Engineer: The target is an aspartate kinase from Bacillota, possibly a single domain of it: MTFTRIEADENIIQVRMENVEKNSLPVADIFQTFAKYDVNIDMISSVNYEDSLRMDFTCDDSSSKALNEAIGEVTEKHPRIHIFTKRNVGKLIVEGEEMRDRPGVAAEVFAILGKHMIPFSQVTTSEISISFVLHKKYIEKALTVIKEEMK

The starting design is a 93-residue minibinder: EQRVAVFIVYDADATPEEIKAELLELIPAIARAAGMTRLDVREEDIDRAARGGKNKIAALFIPHKDGVLTVKFRVAPADADISWADLDELAEQ

Computed backbone of the complex, before any changes:
Amino acid sequence: MTFTRIEADENIIQVRMENVEKNSLPVADIFQTFAKYDVNIDMISSVNYEDSLRMDFTCDDSSSKALNEAIGEVTEKHPRIHIFTKRNVGKLIVEGEEMRDRPGVAAEVFAILGKHMIPFSQVTTSEISISFVLHKKYIEKALTVIKEEMK
Amino acid sequence: EQRVAVFIVYDADATPEEIKAELLELIPAIARAAGMTRLDVREEDIDRAARGGKNKIAALFIPHKDGVLTVKFRVAPADADISWADLDELAEQ
Repeated sequence: MTFTRIEADENIIQVRMENVEKNSLPVADIFQTFAKYDVNIDMISSVNYEDSLRMDFTCDDSSSKALNEAIGEVTEKHPRIHIFTKRNVGKLIVEGEEMRDRPGVAAEVFAILGKHMIPFSQVTTSEISISFVLHKKYIEKALTVIKEEMK
Repeated sequence: EQRVAVFIVYDADATPEEIKAELLELIPAIARAAGMTRLDVREEDIDRAARGGKNKIAALFIPHKDGVLTVKFRVAPADADISWADLDELAEQ
């Protein structure tokens, strides 16, 4: 398999929002607020709980000031949301056009990470890519084993 | 008025100076968004939170009718589970 990109970005902030209302209108308002402050959001994911959502996303660490301004407005409008910012993580990216036609590539990446006991806190996929958020201390190991073991 | 909680999880090698700088960006941002004109927080409490030696800082923001924003901190392990009762207890301190 030929991959266009196997790389990492350690200059990110992961934002986790807990206790988000299970309603698309509050979610839309939240993300519109981040857009208003020009926070360039990446890797949006969600986890459903019985009475709420957990929503995660990443942005560049260069957006830290804009992110804090946006957090101010989000929390003013949605005071029950708990916001976590994590600055000890990086993004691992595996991308290749051949993924479009091979349904098992994501499973292979998960298996490699699992084999090497590399945990991750977020994953997102597209037709040609899979990206992970993981602790900075694992980034170099993850890059090495994926580059060596992906078929 | 509605209390706000923000939790910041830092890298183990983040310095107290870096952590304090991030808190000093966040606190005014919360105050501006809430229309607060005055802060009720001591610099020594911000310093203590920044030097707390744990992976997580919970910051609780309490707006008041007179335009004062009270800020309180709890330093906690990254995996700490924070309940509504925990937030109420912090607010009462």

Where do they meet?

Analyst: The binder's first strand pairs with the target strand running from His82 to Lys86. Its first helix lies against the target helix spanning Ser64 to Glu76 and also reaches target Arg87. The structures are computer models, and every binding outcome is predicted from them rather than measured.

Engineer: Glu25, in that binder helix, only grazes target Ser64, Lys65 and Asn68. Is the E25P mutant a worse binder than the start?

Analyst: Yes, it is predicted to bind far worse. No reliable pose emerges, probably because proline lacks a backbone amide hydrogen and disrupts the helix.

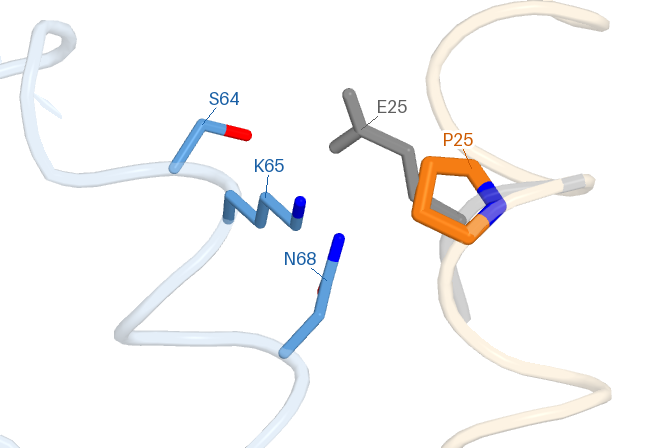
E25P is laid onto the earlier pose, with the old side chain gray, the new one orange, and target Ser64, Lys65 and Asn68 blue. Dashes in these pictures mark polar contacts in a single prediction; the text counts only contacts that most of the models share.

Engineer: In the same helix, Glu22 hydrogen-bonds to target Ser64 and forms a salt bridge with Arg87. Would you keep E22D or drop it?

Analyst: Keep it; predicted binding improves greatly. Asp22 retains the salt bridge and hydrogen-bonds to target Asn68, though binder Asp11 leaves target Asn88. The shorter side chain may position the charge better. This becomes the parent sequence, the basis for further changes and comparisons.

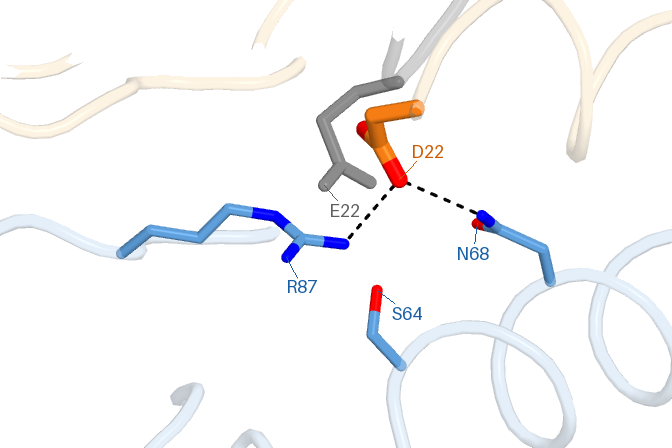
E22D is shown with target Ser64, Asn68 and Arg87.

Engineer: Val9, in the binder's first strand, makes backbone hydrogen bonds with target Thr85 and Arg87 and rests against Lys86. Is V9N deleterious?

Analyst: Yes, severely so in the prediction. The mutant has no dependable placement. Asparagine suits strands less than valine does, which may loosen the pairing.

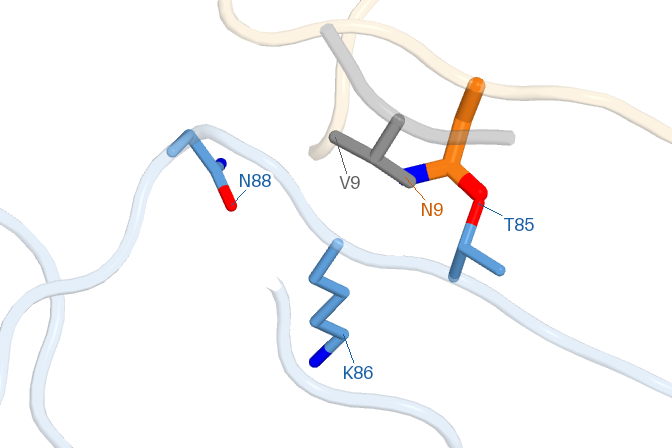
V9N is overlaid on the earlier pose beside target Thr85, Lys86 and Asn88.

Engineer: The binder's loop residue Gln2 touches target Pro79. Does Q2M bind worse than the parent sequence?

Analyst: Yes, modelled binding is much worse. No convincing pose results, and that modest contact doesn't explain why.

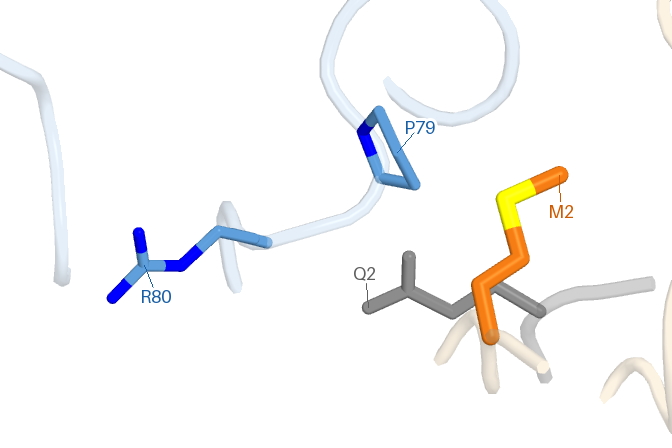
Q2M appears near target Pro79 and Arg80.

Engineer: Binder Asp22 bonds to target Asn68 and Arg87. Keep D22L or drop it?

Analyst: Drop it; predicted binding suffers badly. Leucine leans on Arg87 but makes neither bond. Binder Glu25 picks up target Asn68, while binder Gln2 and Tyr10 lose contacts. Losing the charge opposite the arginine is the likely cost.

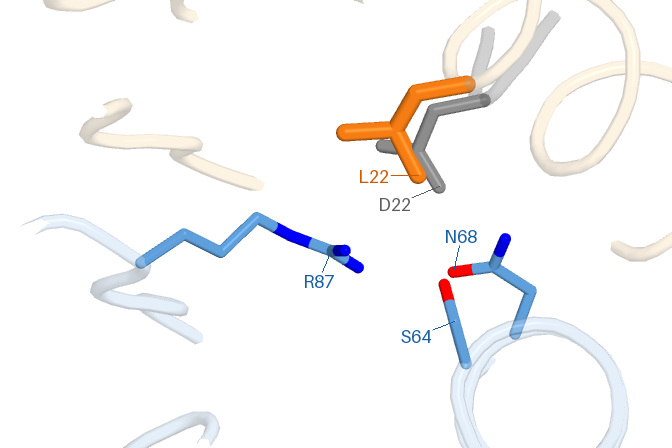
D22L is drawn with target Ser64, Asn68 and Arg87.

Engineer: Ala78, in a binder loop, just brushes target Asn88. Is A78L harmful?

Analyst: Yes, it is expected to weaken binding. Leucine finds no lasting target contact, although binder Phe7 gains one with target His82. The contacts leave the cause unclear.

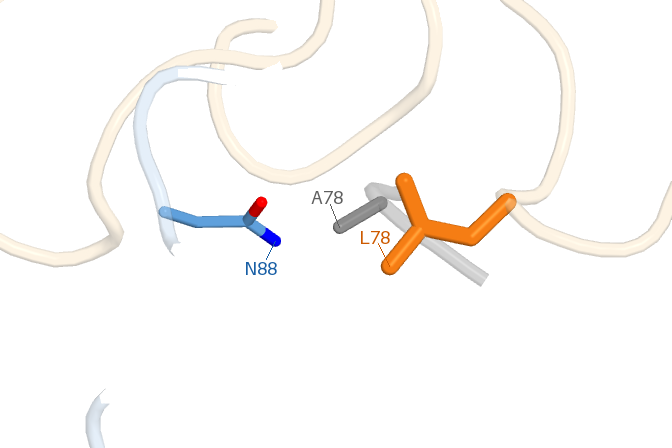
A78L is shown beside target Asn88.

Engineer: Back at binder Val9, paired with target Thr85 and Arg87 and touching Lys86, does V9A make a worse binder?

Analyst: Yes, far worse by prediction. Alanine preserves those contacts, so the loss may come from its smaller bulk or weaker preference for strands.

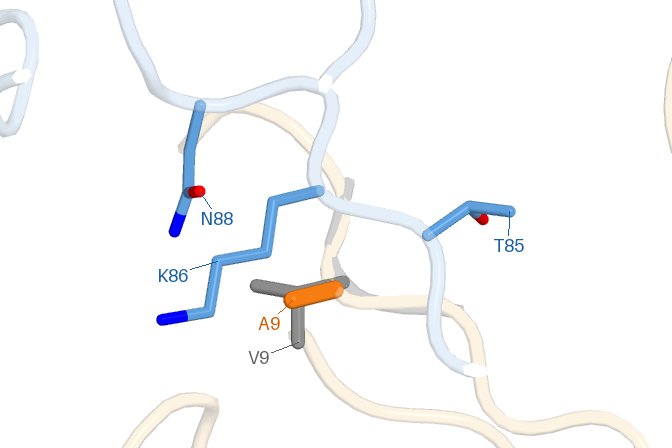
V9A appears with target Thr85, Lys86 and Asn88.

Engineer: The binder's loop residue Asp11 forms a salt bridge with target Lys136, and its first-helix Ala34 skims target Glu76. Would you keep D11L with A34N?

Analyst: Drop the pair; computed binding falls sharply. Leu11 has no stable partner, Asn34 rests against Glu76, the pose shifts, and binder Gln2 leaves target Pro79. The lost salt bridge may matter, but neither change is isolated.

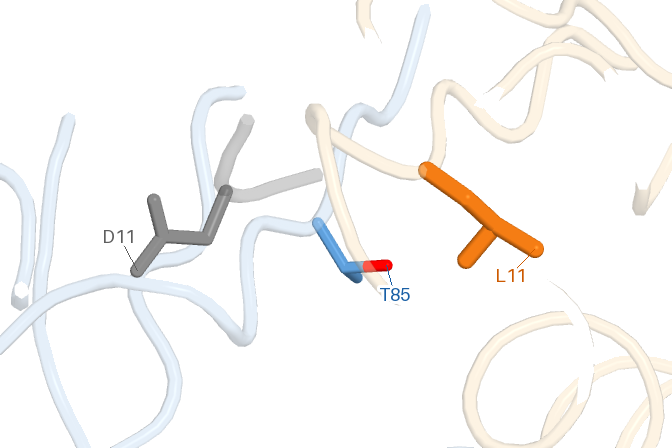
D11L is shown near target Thr85, with the old binder laid onto the new pose.

Engineer: Ile8, in the binder's first strand, scarcely reaches target Thr85 and Arg87. Trp84, in its third helix, lies against target His82. Is I8L with W84E deleterious?

Analyst: Yes, the predicted damage is large. No trustworthy pose emerges. Altered packing within the binder is possible, but the blame can't be divided.

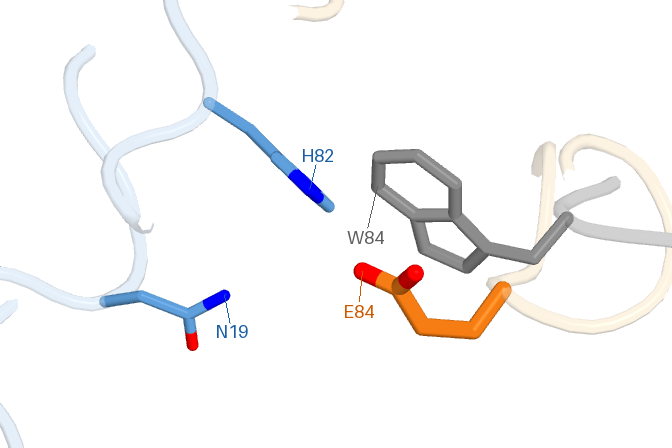
W84E is drawn with target Asn19 and His82.

Engineer: Binder Ala34 hardly meets target Glu76. Is the binder worse after A34H?

Analyst: No, it is predicted to bind better. His34 hydrogen-bonds to target Thr75 and the backbone of Glu76, and packs against Glu76. Binder Ala5 also gains a backbone bond with target Ile83. The larger side chain probably spans a gap alanine leaves open. A34H joins the parent sequence.

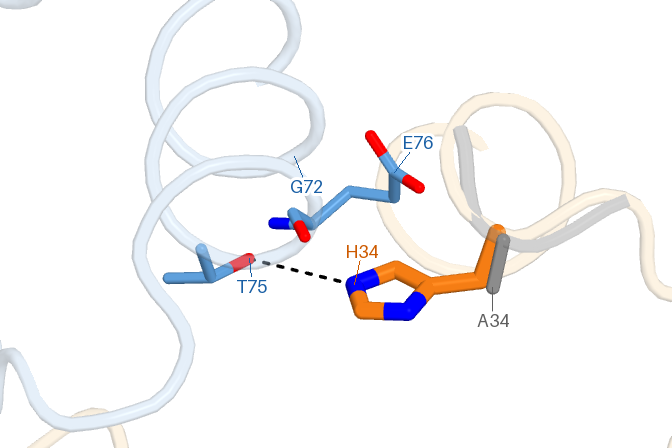
A34H is shown with target Gly72, Thr75 and Glu76.

Engineer: Leu26, in the binder's first helix, sits against target Asn68. Keep L26Y or drop it?

Analyst: Drop it; modelled binding suffers greatly. Tyrosine hydrogen-bonds to Asn68 and reaches target Ile71, but binder Ile30 loses Ile71, and binder Asp22 loses a bond it has to target Ser64 in the parent sequence. The ring seems to crowd its neighbors.

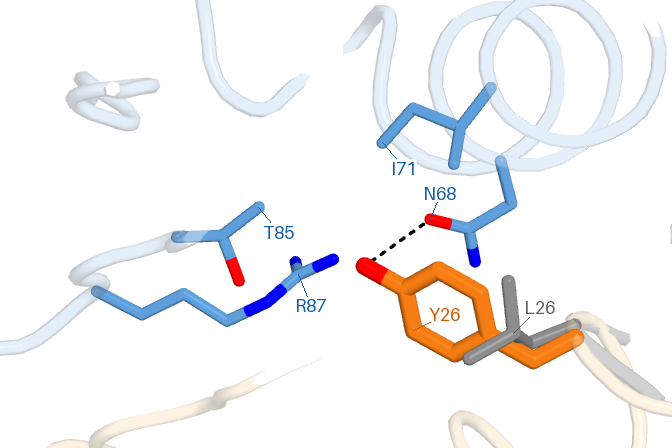
L26Y appears among target Asn68, Ile71, Thr85 and Arg87.

Engineer: Binder His34 hydrogen-bonds to target Thr75 and Glu76. Is H34F deleterious?

Analyst: No, it is predicted to be about neutral, so histidine stays. Phenylalanine packs against both residues without those bonds, while binder Ala5, Val9 and Ile30 lose contacts. Filling the space with a ring may matter more than hydrogen bonding.

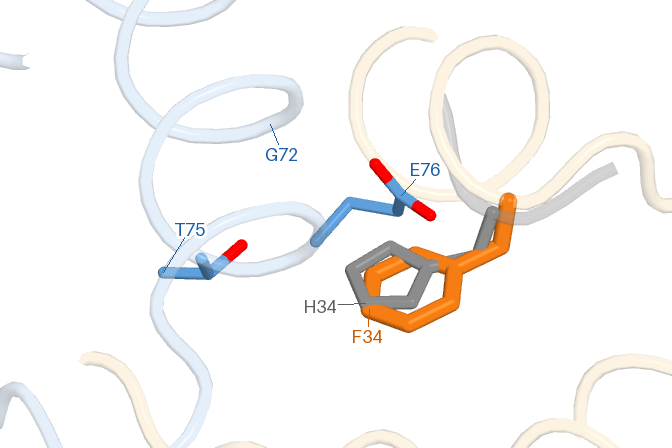
H34F is drawn beside target Gly72, Thr75 and Glu76.

Engineer: The binder's strand residue Phe7 pairs with the backbone of target Ile83 and Thr85 and touches Phe84. Its loop residue Tyr10 leans on target Arg87. Does F7Y with Y10N bind worse?

Analyst: Yes, far worse in the prediction, with no credible pose. The added hydroxyl may fit poorly, or the ring against Arg87 may be missed; this mutant can't separate the two.

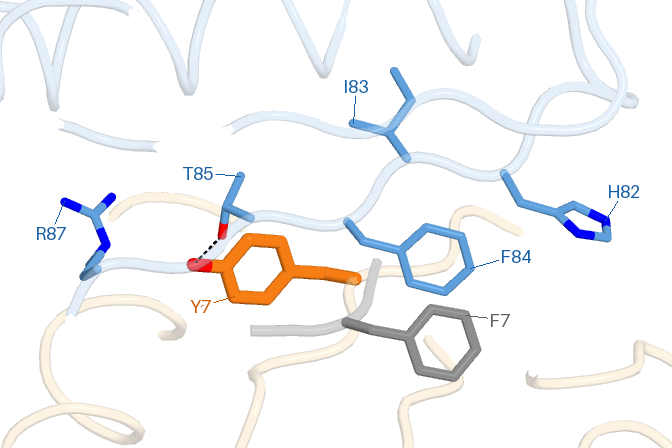
F7Y is shown with target His82, Ile83, Phe84, Thr85 and Arg87.

Engineer: Binder Ile8 only grazes target Thr85 and Arg87. Would you keep I8D?

Analyst: Drop it; predicted binding suffers. Aspartate gains a hydrogen bond to Thr85, but binder Val9 loses its contact with target Asn88. That bond probably doesn't repay the loss of a hydrophobic, strand-favoring residue.

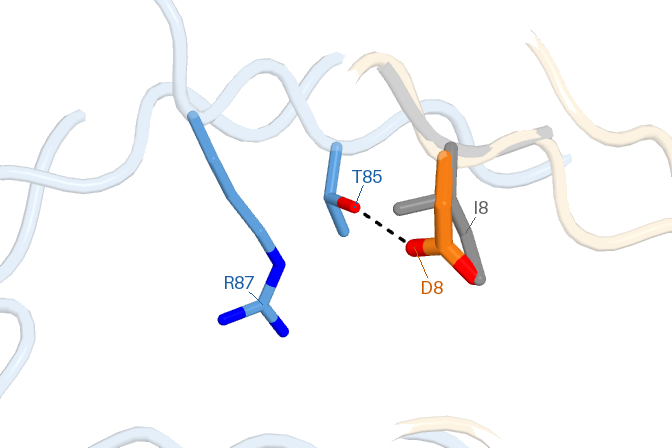
I8D appears beside target Thr85 and Arg87.

Engineer: Ile30, in the binder's first helix, packs against target Ile71. Is I30Y harmful?

Analyst: Yes, computed binding is much weaker. Tyrosine merely brushes target Gly72 and Thr75. Binder His34 gains a bond to the Gly72 backbone, but binder Ala5 and Val9 lose contacts. The ring is probably too bulky to sit against Ile71.

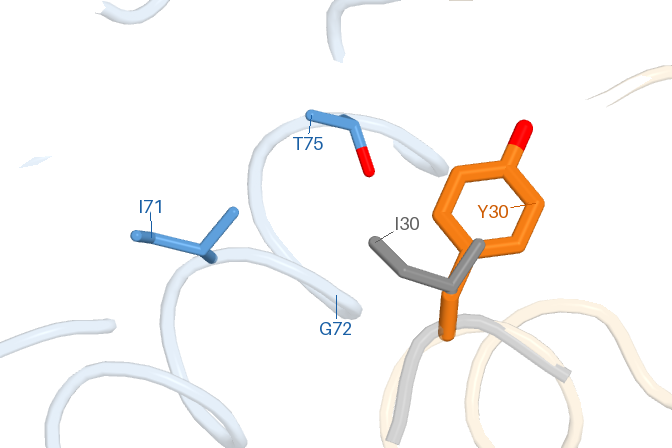
I30Y is drawn with target Ile71, Gly72 and Thr75.

Engineer: Binder Val9 pairs with target Thr85 and Arg87 and touches Lys86 and Asn88, while binder Trp84 rests on target His82. Does V9E with W84E bind worse than the parent sequence?

Analyst: No, it is predicted to bind better, and both changes carry forward. Glu9 keeps the pairing and the Lys86 contact and hydrogen-bonds to Asn88. Glu84 hydrogen-bonds to His82, while binder Gln2 leaves target Pro79. Acidic groups plausibly suit this basic stretch of the target, but neither change earns the credit alone.

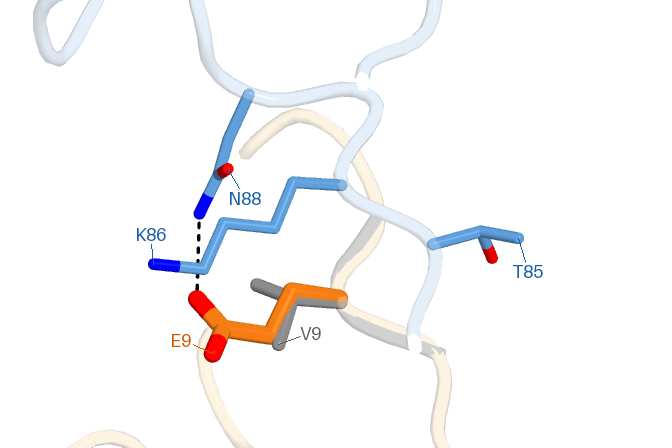
V9E is shown beside target Thr85, Lys86 and Asn88.

Engineer: Binder Ile30 still meets target Ile71. Keep I30G or drop it?

Analyst: Drop it; expected binding falls steeply. Glycine only skims target Gly72. Binder Val6 shifts from target Ile83 to Ile71 and binder Val4 reaches target Pro79, while binder Ala5 and Asp22 lose hydrogen bonds. Glycine likely leaves a cavity and loosens the helix.

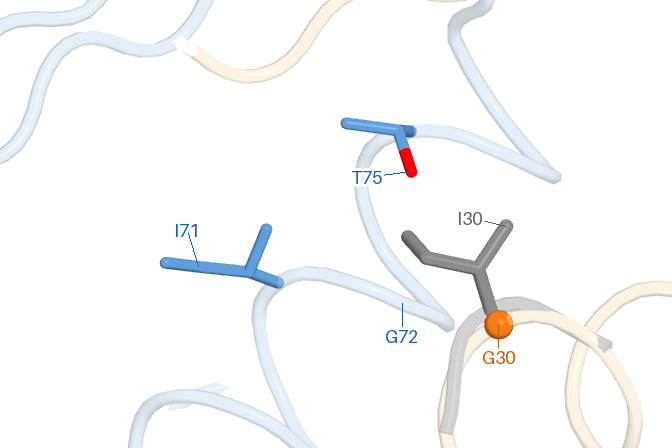
I30G appears with target Ile71, Gly72 and Thr75.

Engineer: Which design is best overall?

Analyst: The one carrying V9E, E22D, A34H and W84E. It is predicted to bind far better than the start, with a confidently modelled interface: EQRVAVFIEYDADATPEEIKADLLELIPAIARAHGMTRLDVREEDIDRAARGGKNKIAALFIPHKDGVLTVKFRVAPADADISEADLDELAEQ

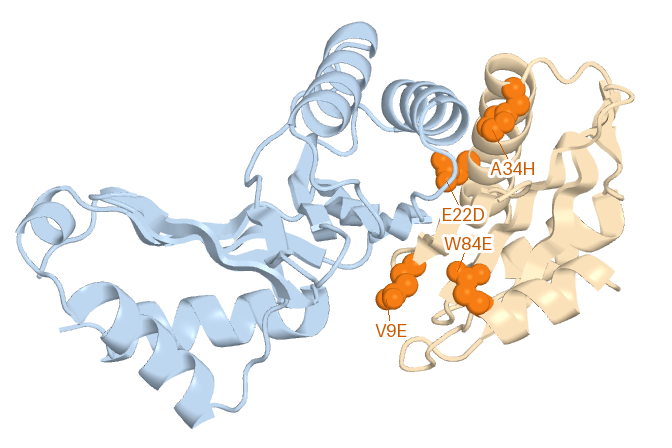
The final complex shows the target in pale blue and the binder in pale orange, with side chains that differ from the start as orange spheres.

Engineer: What does this target want from a binder?

Analyst: The predictions favor a strand whose positions 5, 7 and 9 pair with the backbone of target Ile83, Thr85 and Arg87. Glutamates at binder positions 9 and 84 are favored together, reaching target Asn88 and His82.

Along the binder's first helix, they favor a short acid at 22 facing target Arg87, leucine at 26 against target Asn68, isoleucine at 30 against target Ile71, and a histidine or phenylalanine ring at 34 beside target Thr75 and Glu76. Binder Phe7, Tyr10 and Asp11 look worth retaining, though that evidence comes only from paired changes.

In the binder, the predictions disfavor proline at 25, leucine at 22, tyrosine at 26 or 30, glycine at 30, aspartate at 8, and asparagine or alanine at 9. They also count against Q2M and A78L, so even lightly engaged loop positions aren't necessarily free to change.